Client: I'd like to start with the surface this binder covers. The target is a GntR family transcriptional regulator from Bacillota, a family known for binding DNA through a winged-helix domain. The covered face spans parts of several helices, two strands and the loops between them, and it mixes greasy side chains with basic ones. These are the two chains.
Target: MFFIDTLSEVPIYTQICNGIIKEIAEGNLKNGDELPSVRQLAKDFGINPMTVNKAYGILKSENIIEIDRRVGSIVYVRCTEKDIENIKENLQNLINEVKMRKLSKEFLIELIERSF
Starting binder: PRISAREFHRRLLDYIREKKREDPNVKPEDGVEEWLTQNGYDYQDILEAFEGRDDFLDQYEAL

Backbone model:
């Protein structure tokens, strides 16, 4: 379960994507699980259904969910070579920021260990 | 939908554009809801039409 913050500079559709990804990463959602319908999630958050639709569309394009006409939106995480390459790029960007701010490798390792 | 994803998106966008011409205060999201209801579609049908196409969202957000 996750919340959205309408006052944040982070777009609402990004918050929805990140929230669903977090629920999957934490084991609260797994492959085969159904997501709420677009209407139900929009109603629950008090937001425009098209905002939810955008988030679900992005998750589909990123190999995180599948759209099934009979069932609806289903968690179906896949990992392609492009997905791995994206992870590597994001890691490099993070490392560059750590170095730029003069933070140590040990500092980063400690954060990683606490996060897993 | 029974029609192509391209035709589905085009009809939906055309409907919203016409509604805005009739009443500039119409919110696009209300036009989407109305069109889906009138034609027996749901937001799931919009999601299915995203297959290989990203331009719908760009056009929708420009309304």
């Amino acid at each position: 379960m996750f919340f959205i913050d309408t006052l944040s500079e982070v777009p609402i559709y990004t918050q929805i994507c990140n929230g669903i990804i977090k629920e999957i990463a934490e084991g609260n959602l797994k492959n085969g699980d159904e997501l709420p319908s677009v209407r139900q999630l929009a109603k629950d958050f008090g937001i425009n259904p098209m905002t939810v639709n955008k988030a679900y569309g992005i998750l589909k394009s990123e190999n995180i969910i599948e759209i099934d006409r009979r069932v609806g939106s289903i968690v179906y995480v896949r990992c392609t070579e492009k997905d791995i390459e994206n992870i590597k790029e994001n890691l490099q960007n993070l490392i560059n920021e750590v170095k730029m701010r003069k933070l140590s490798k040990e500092f980063l390792i400690e954060l990683i260990e606490r996060s897993f | 939908p029974r029609i192509s994803a391209r035709e589905f998106h085009r009809r939906l966008l055309d409907y919203i554009r016409e509604k805005k011409r009739e009443d500039p205060n119409v919110k696009p999201e209300d036009g989407v809801e109305e069109w889906l209801t009138q034609n027996g579609y749901d937001y799931q049908d919009i999601l299915e039409a995203f297959e290989g196409r990203d331009d719908f969202l760009d056009q929708y957000e420009a309304l």

Consultant: On the target, Val38, Pro49, Met50, Tyr56 and Ile67 supply most of the greasy surface, while Arg39, Lys54, Lys60 and Arg69 supply positive charge. The binder meets them mainly with its third helix. There Tyr43 covers Val38, Arg39, Pro49 and Met50, and Leu47 sits against Asn53, Tyr56 and Ile67. Around these, the binder's acids pair with bases: Glu33 and Asp42 with Arg39, Asp45 and Glu48 with Arg69, and Glu61 with Lys54. Every structure and every effect discussed here is computed from a model's predicted interface, and no experiment has confirmed any of it.

Client: The first step changes the binder at two places, Tyr43 to Glu on helix 3 and Glu51 to Lys in the loop that follows. What happens?

Consultant: Together they are predicted to weaken binding plainly, so the starting design remains the incumbent. Tyr43 lies over the target's Val38, Arg39, Pro49 and Met50, whereas Glu51 only grazes Lys60. The variant isn't placed confidently, so its new contacts can't be read. A likely reason is that a charged Glu is a poor substitute for an aromatic ring on a mostly greasy patch, though the pair can't be separated.

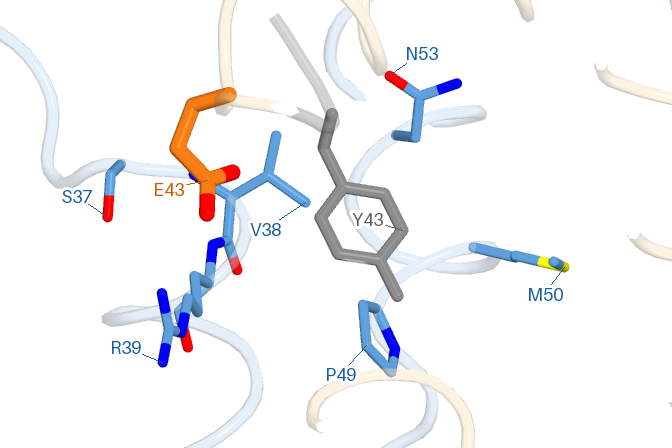
Close-up of the binder's Tyr43 to Glu, with the old side chain in gray, the new one in orange and target residues including Val38, Arg39, Pro49 and Met50 in blue. Dashes in these pictures mark polar contacts in a single prediction; the text counts only contacts that most of the models share.

Client: The next step is a single substitution one position along, Gln44 to Glu on helix 3. How does it fare?

Consultant: Binding is predicted to strengthen, and Glu44 is carried forward in a new incumbent. Gln44 rests against the target's Ile67 and Gly72. Glu44 instead turns up beside Val38, where its side chain hydrogen-bonds to the backbone. The added negative charge probably also suits a surface this rich in Arg and Lys.

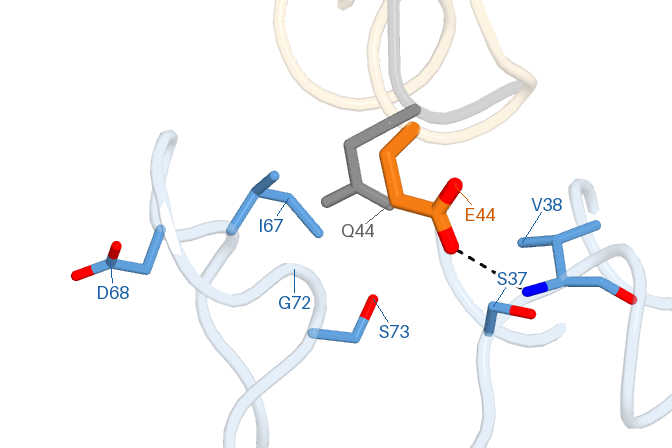
Close-up of the binder's Gln44 to Glu, with target residues including Val38, Ile67 and Gly72.

Client: Now three substitutions at once: Pro1 to Tyr at the start of the chain, Leu47 to Gln on helix 3 and Glu51 to Gly in the loop.

Consultant: The trio is predicted to weaken binding severely, and the incumbent stays. Neither Pro1 nor Glu51 has a steady contact to lose. Leu47 does: it nestles against the target's Asn53, Tyr56 and Ile67, and its backbone hydrogen-bonds to Lys60. The model finds no reliable placement for the variant. Polar Gln would be expected to suit the greasy part of that patch less well than Leu, but the blame can't be assigned to it alone.

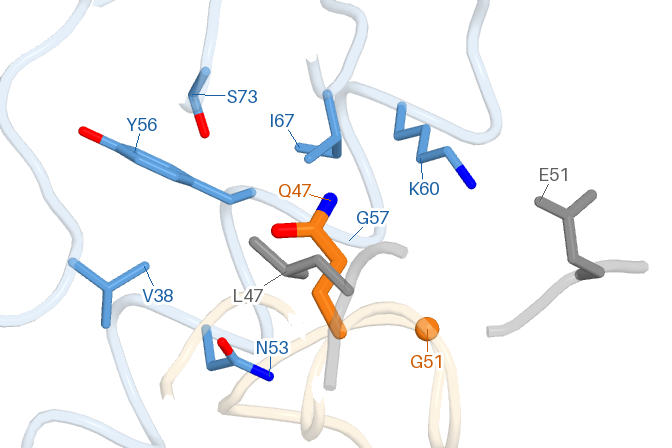
Close-up of the binder's Leu47 to Gln and Glu51 to Gly, laid onto the earlier design's pose, with target residues including Asn53, Tyr56, Lys60 and Ile67.

Client: Another three: Glu29 to Ser on helix 2, Leu47 to Phe on helix 3, and Phe56 to Leu on helix 4.

Consultant: A large loss is predicted here too, so nothing is carried forward. In the incumbent, Glu29 rests on the target's Asn48, Leu47 holds its place by Asn53, Tyr56 and Ile67, and Phe56 only skims Met50. The variant's pose is too uncertain to show what replaces them. Phe47 is greasy but bulkier than Leu, so size may matter; this step can't isolate it.

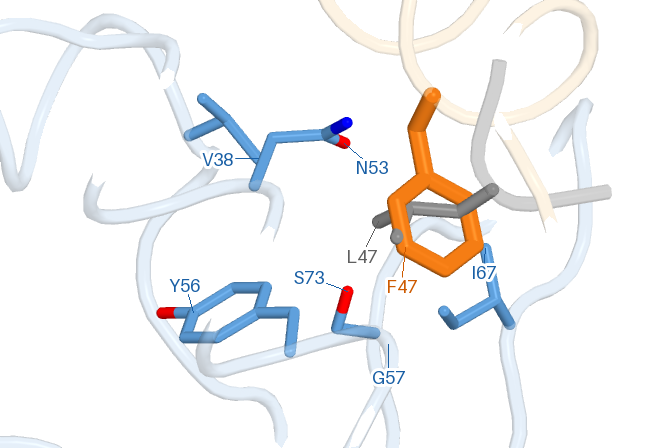
Close-up of the binder's Leu47 to Phe, with target residues including Asn53, Tyr56, Gly57 and Ile67.

Client: What about one substitution on helix 4, Arg53 to Tyr?

Consultant: On its own, it is predicted to weaken binding greatly, and Arg53 stays. That is hard to explain, because Arg53 has no steady contact with the target and Tyr53 isn't confidently placed. The contacts give no reason.

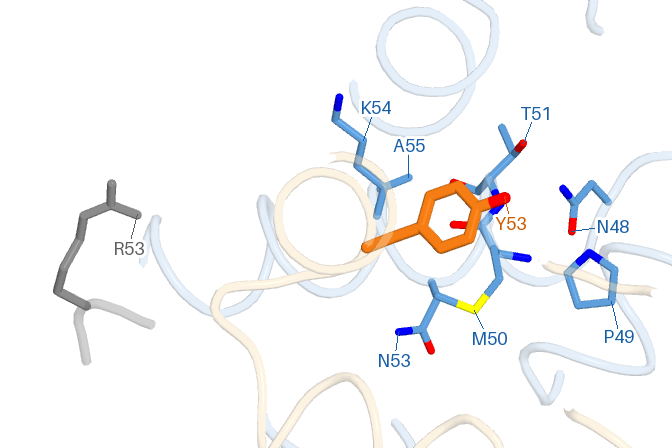
Close-up of the binder's Arg53 to Tyr, laid onto the earlier design's pose, with target residues including Met50, Asn53 and Lys54.

Client: The following step returns Glu44 to Gln on helix 3 and changes Glu61 to Asn on helix 4. Where does that leave the design?

Consultant: Well behind the incumbent: the pair is predicted to weaken binding by a wide margin. Glu44 hydrogen-bonds through its side chain to the backbone of the target's Val38, and Glu61 forms a salt bridge with Lys54. No trustworthy pose shows what the new residues do. Both substitutions remove a negative charge facing a basic surface, which is a plausible common cause.

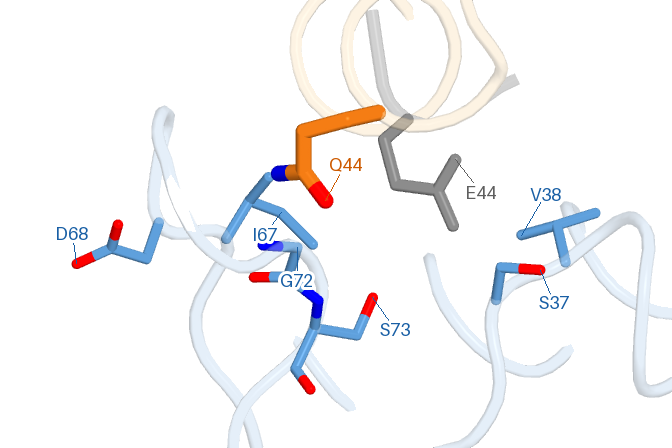
Close-up of the binder's Glu44 to Gln, laid onto the earlier design's pose, with target residues including Val38, Ile67 and Gly72.

Client: Then come Asp45 to Gly on helix 3, Phe50 to Leu in the loop and Glu61 to Lys on helix 4.

Consultant: This combination is predicted to weaken binding severely, so the incumbent holds. Asp45 has no steady partner at this stage, Phe50 offers a backbone hydrogen bond to the target's Lys60, and Glu61 pairs with Lys54. The new arrangement is unresolved. Lys61 would set positive charge against positive Lys54, which may contribute, but three changes are entangled.

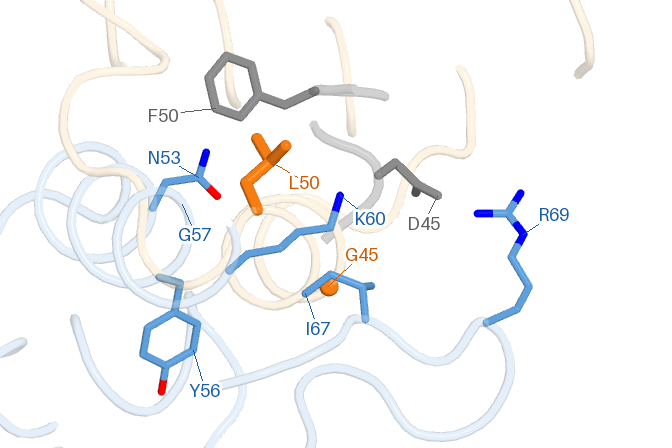
Close-up of the binder's Phe50 to Leu and Asp45 to Gly, laid onto the earlier design's pose, with target residues including Gly57, Lys60 and Arg69.

Client: Leu47 to Phe returns, this time as the only substitution. Does that settle its effect?

Consultant: Largely, yes: alone it is predicted to weaken binding, plainly but not drastically, and Leu47 stays. This time the pose is readable. Phe47 still meets the target's Asn53, Tyr56 and Ile67 and adds Gly57, while Glu44 gains Ile67 and Asp45 gains Arg69. However, the backbone hydrogen bonds from residues 47 and 50 to Lys60 both disappear. The larger ring perhaps fits only at the cost of those bonds.

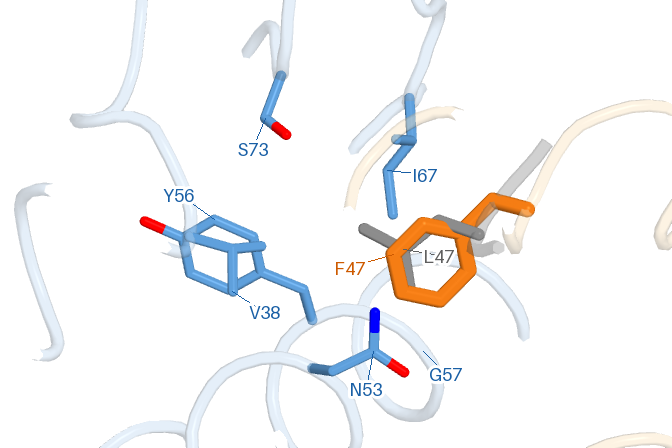
Close-up of the binder's Leu47 to Phe as a single substitution, with target residues including Asn53, Tyr56, Gly57 and Ile67.

Client: Next are Asp42 to Glu, just before helix 3, and Leu47 to Lys and Glu48 to Lys on it.

Consultant: Binding is predicted to weaken severely, and all three are dropped. Asp42 pairs with the target's Arg39, Leu47 covers its greasy patch, and Glu48 touches Ile67 while forming a salt bridge with Arg69. The variant has no dependable pose. Two new lysines on a face that already carries Arg69 and Lys60 probably invite repulsion, though no single change can be held responsible.

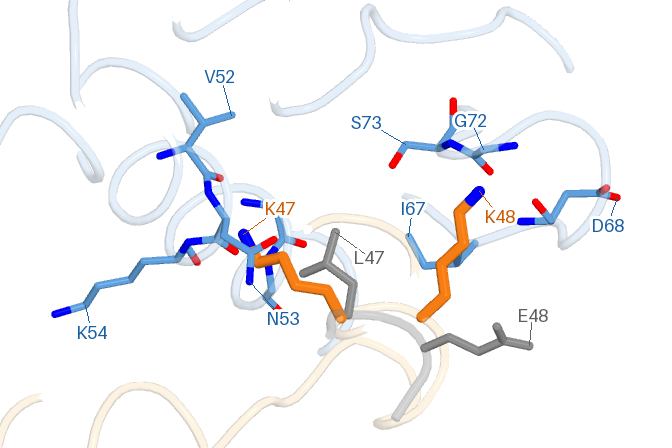
Close-up of the binder's Leu47 to Lys and Glu48 to Lys, laid onto the earlier design's pose, with target residues including Asn53, Tyr56 and Ile67.

Client: Two more: Phe50 to Asp in the loop and Leu57 to Arg on helix 4.

Consultant: The pair is predicted to strengthen binding, and both enter the new incumbent. Residue 50 keeps its backbone hydrogen bond to the target's Lys60, whichever side chain it carries. Leu57 has no steady contact, whereas Arg57 hydrogen-bonds to Asn53 and lies along Lys54. Tyr43 also gains a backbone hydrogen bond to Asn53. An acid near basic Lys60 is a reasonable match, but the two contributions aren't separated.

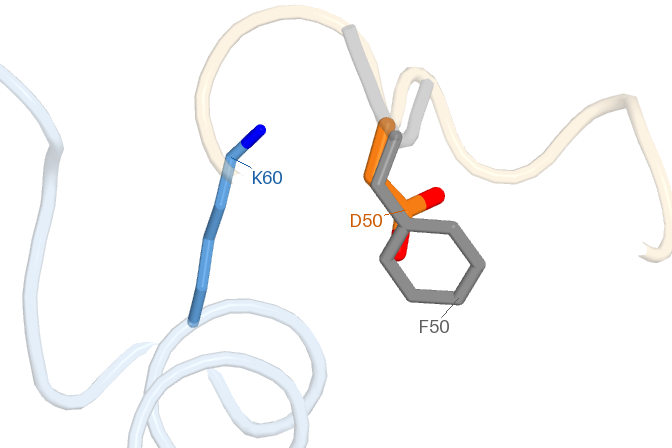
Close-up of the binder's Phe50 to Asp, with the target's Lys60.

Client: From there, Glu29 to Arg on helix 2, Leu47 to Lys on helix 3 and Arg57 to Asn on helix 4.

Consultant: Predicted binding falls far below the incumbent's, which is kept. At stake are Glu29's contact with the target's Asn48, Leu47's hold on Asn53, Tyr56 and Ile67, and Arg57's new link to Asn53 and Lys54. The replacements can't be located with confidence. A charged Lys is likely a poor match for the greasy surface under Leu47, but again it arrives in company.

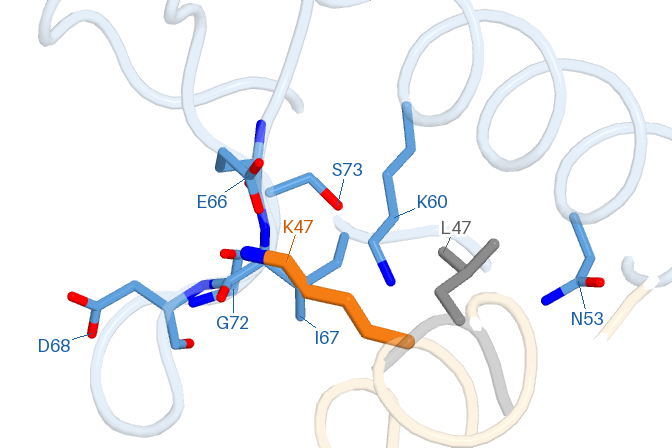
Close-up of the binder's Leu47 to Lys, laid onto the earlier design's pose, with target residues including Asn53, Lys60 and Ile67.

Client: Now Ile46 to Met on helix 3, together with Arg53 to Tyr on helix 4.

Consultant: Predicted binding is essentially unchanged, so the incumbent stays as it is. Met46 settles onto the target's Met50, which Ile46 only brushes, and Tyr53 lightly reaches Asn53 and Gly57. Glu29 also gains Met50, and Asp50 forms a salt bridge with Lys60. Against that, backbone hydrogen bonds vanish: Tyr43's to Asn53, and those of Leu47 and Asp50 to Lys60. Gains and losses may simply cancel.

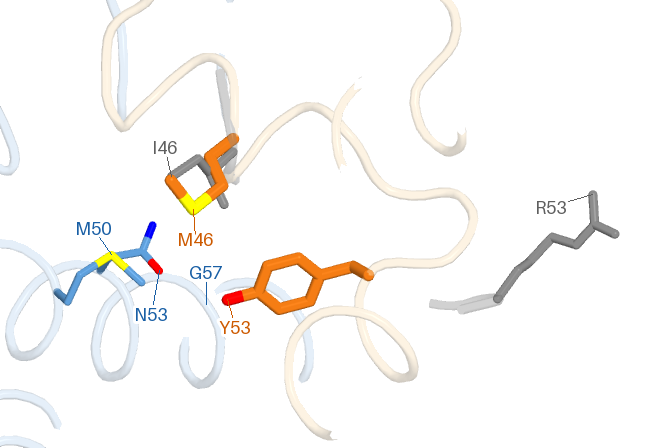
Close-up of the binder's Ile46 to Met and Arg53 to Tyr, with the target's Met50, Asn53 and Gly57.

Client: Three aromatics next: Glu48 to Trp at the end of helix 3, Ala49 to Tyr in the loop and Arg53 to Tyr on helix 4.

Consultant: As a set they are predicted to strengthen binding, and all three are carried forward. Glu48 touches only the target's Ile67 in this incumbent; Trp48 covers both Ile67 and Arg69. Tyr49 and Tyr53 make only light contact, the first with Arg69, the second with Asn53, Lys54 and Gly57. Asp45 now pairs with Arg69, Asp50 pairs with Lys60, and Leu47 reaches Gly57. The costs are Asp42's salt bridge with Arg39, Tyr43's backbone bond to Asn53 and Glu44's contact with Ser37. Trp48's broad surface is a likely contributor, not a proven one.

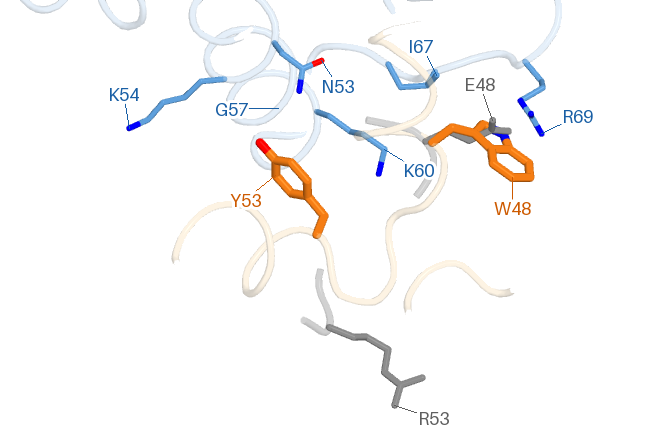
Close-up of the binder's Glu48 to Trp and Arg53 to Tyr, with target residues including Asn53, Ile67 and Arg69.

Client: Then Glu33 to Phe on helix 2, Tyr43 to Ile on helix 3 and Asp50 to Glu in the loop.

Consultant: This step is predicted to weaken binding severely, and the incumbent survives. Phe33 lies against the target's Arg39 and Pro49 but gives up Glu33's salt bridge with Arg39. Ile43 keeps Val38, Pro49 and Met50 and adds Asn53, yet loses Arg39. Glu50 still pairs with Lys60 but comes near the like-charged Glu66, and Phe56 lets go of Met50. Weaker engagement of Arg39 is one plausible cause among several.

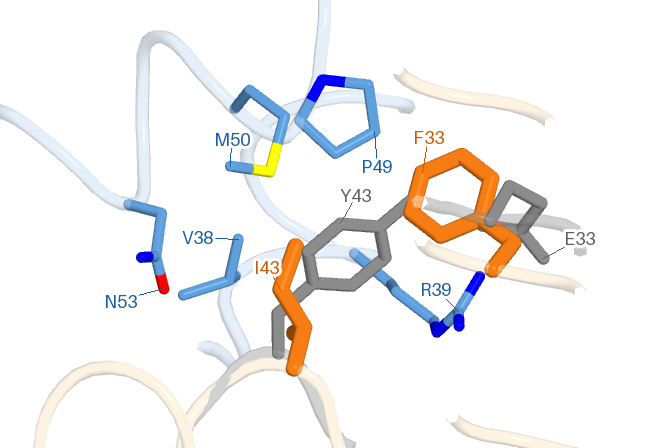
Close-up of the binder's Tyr43 to Ile and Glu33 to Phe, with target residues including Val38, Arg39, Pro49 and Met50.

Client: A single substitution again, Tyr43 to Ser on helix 3.

Consultant: By itself it is predicted to weaken binding drastically, so Tyr43 stays. The ring spans the target's Val38, Arg39, Pro49 and Met50, and the Ser variant has no confident placement. Ser is small and polar, so it presumably can't cover that patch.

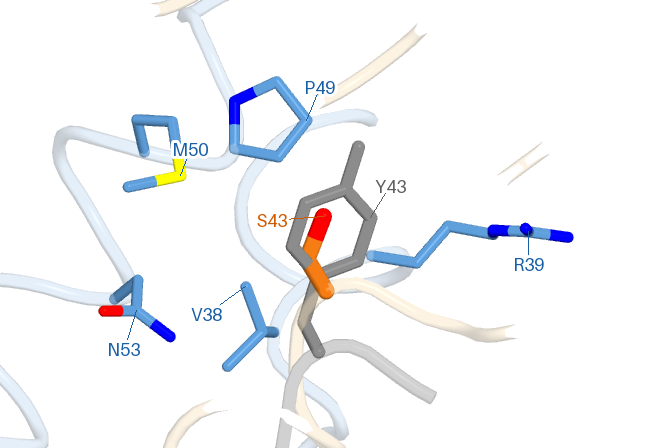
Close-up of the binder's Tyr43 to Ser, with target residues including Val38, Arg39, Pro49 and Met50.

Client: What do Arg2 to Tyr near the start of the chain, and Asp45 to Arg and Ile46 to Tyr on helix 3, do together?

Consultant: They are predicted to weaken binding by a large margin, and none is kept. Arg2 sits near the target's like-charged Arg69, so replacing it might look helpful. But Asp45 forms a salt bridge with that same Arg69, and Ile46 lies on Met50. The variant's contacts remain unclear. Arg45 would probably turn an attraction into a repulsion, although its share of the loss is unknown.

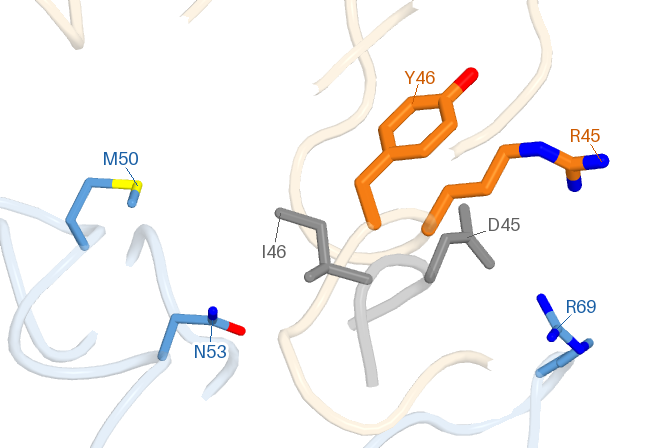
Close-up of the binder's Asp45 to Arg and Ile46 to Tyr, with the target's Met50, Asn53 and Arg69.

Client: And Tyr53 back to Arg, with Glu61 to His, both on helix 4?

Consultant: The two are predicted to weaken binding severely, leaving the incumbent in place. Arg53 has no steady contact, and His61 only lightly meets the target's Lys54, where Glu61 had a salt bridge. Asp42 regains Arg39, Tyr43 its backbone bond to Asn53, and Glu44 touches Gly72. Leu47 loses Gly57, Asp50 loses Lys60 and Phe56 loses Met50. His can't offer Lys54 the negative charge that Glu does, a likely part of the loss.

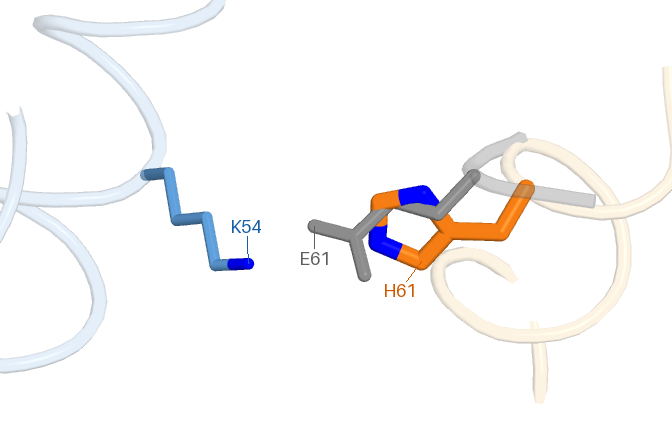
Close-up of the binder's Glu61 to His, with the target's Lys54.

Client: So which design comes out on top overall, and how far is it from the start?

Consultant: The incumbent from the step that brought in Trp48, Tyr49 and Tyr53. It also carries Glu44, Asp50 and Arg57, and its binding is predicted to be far stronger than the starting design's.
Final binder: PRISAREFHRRLLDYIREKKREDPNVKPEDGVEEWLTQNGYDYEDILWYDEGYDDFRDQYEAL

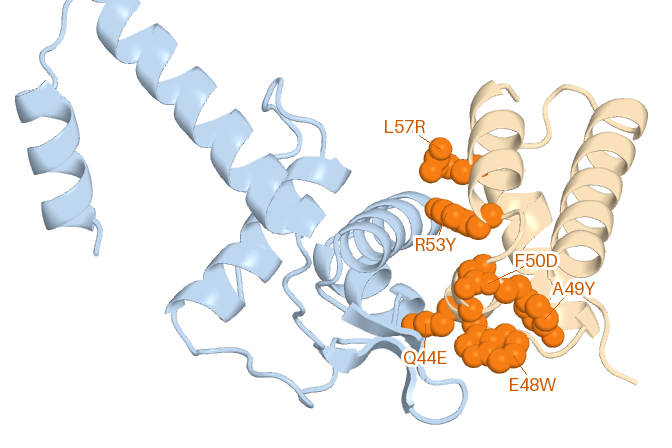
The whole final complex, with the target in pale blue, the binder in pale orange and the side chains that differ from the start as orange spheres.

Client: What, then, does this target want from a binder?

Consultant: The predictions favor a greasy centre ringed by acids. At position 43, keep Tyr over the target's Val38, Arg39, Pro49 and Met50: Ser alone fails badly, and Glu and Ile lose in combinations. At 47, keep Leu against Asn53, Tyr56 and Ile67. Phe alone is worse, and Gln and Lys appear only in losing sets.

Acids suit the basic rim. Glu44 is favored over Gln by a single substitution. Glu33 facing Arg39, Asp45 facing Arg69, Asp50 facing Lys60 and Glu61 facing Lys54 are also worth keeping, though the evidence there comes from grouped changes. Avoid placing new positive charge opposite those bases; Lys or Arg at 45, 47, 48 or 61 appears only in losing combinations. Arg57, beside Asn53 and Lys54, shows that this isn't an absolute rule, though it came in with Asp50.

Trp48 over Ile67 and Arg69 looks promising, but it arrived with Tyr49 and Tyr53. Tyr53 itself depends on its surroundings: it is harmful alone in an earlier incumbent, neutral alongside Met46, and part of a gain beside Trp48 and Tyr49. A substitution that fails in one background may therefore merit another look in a later one.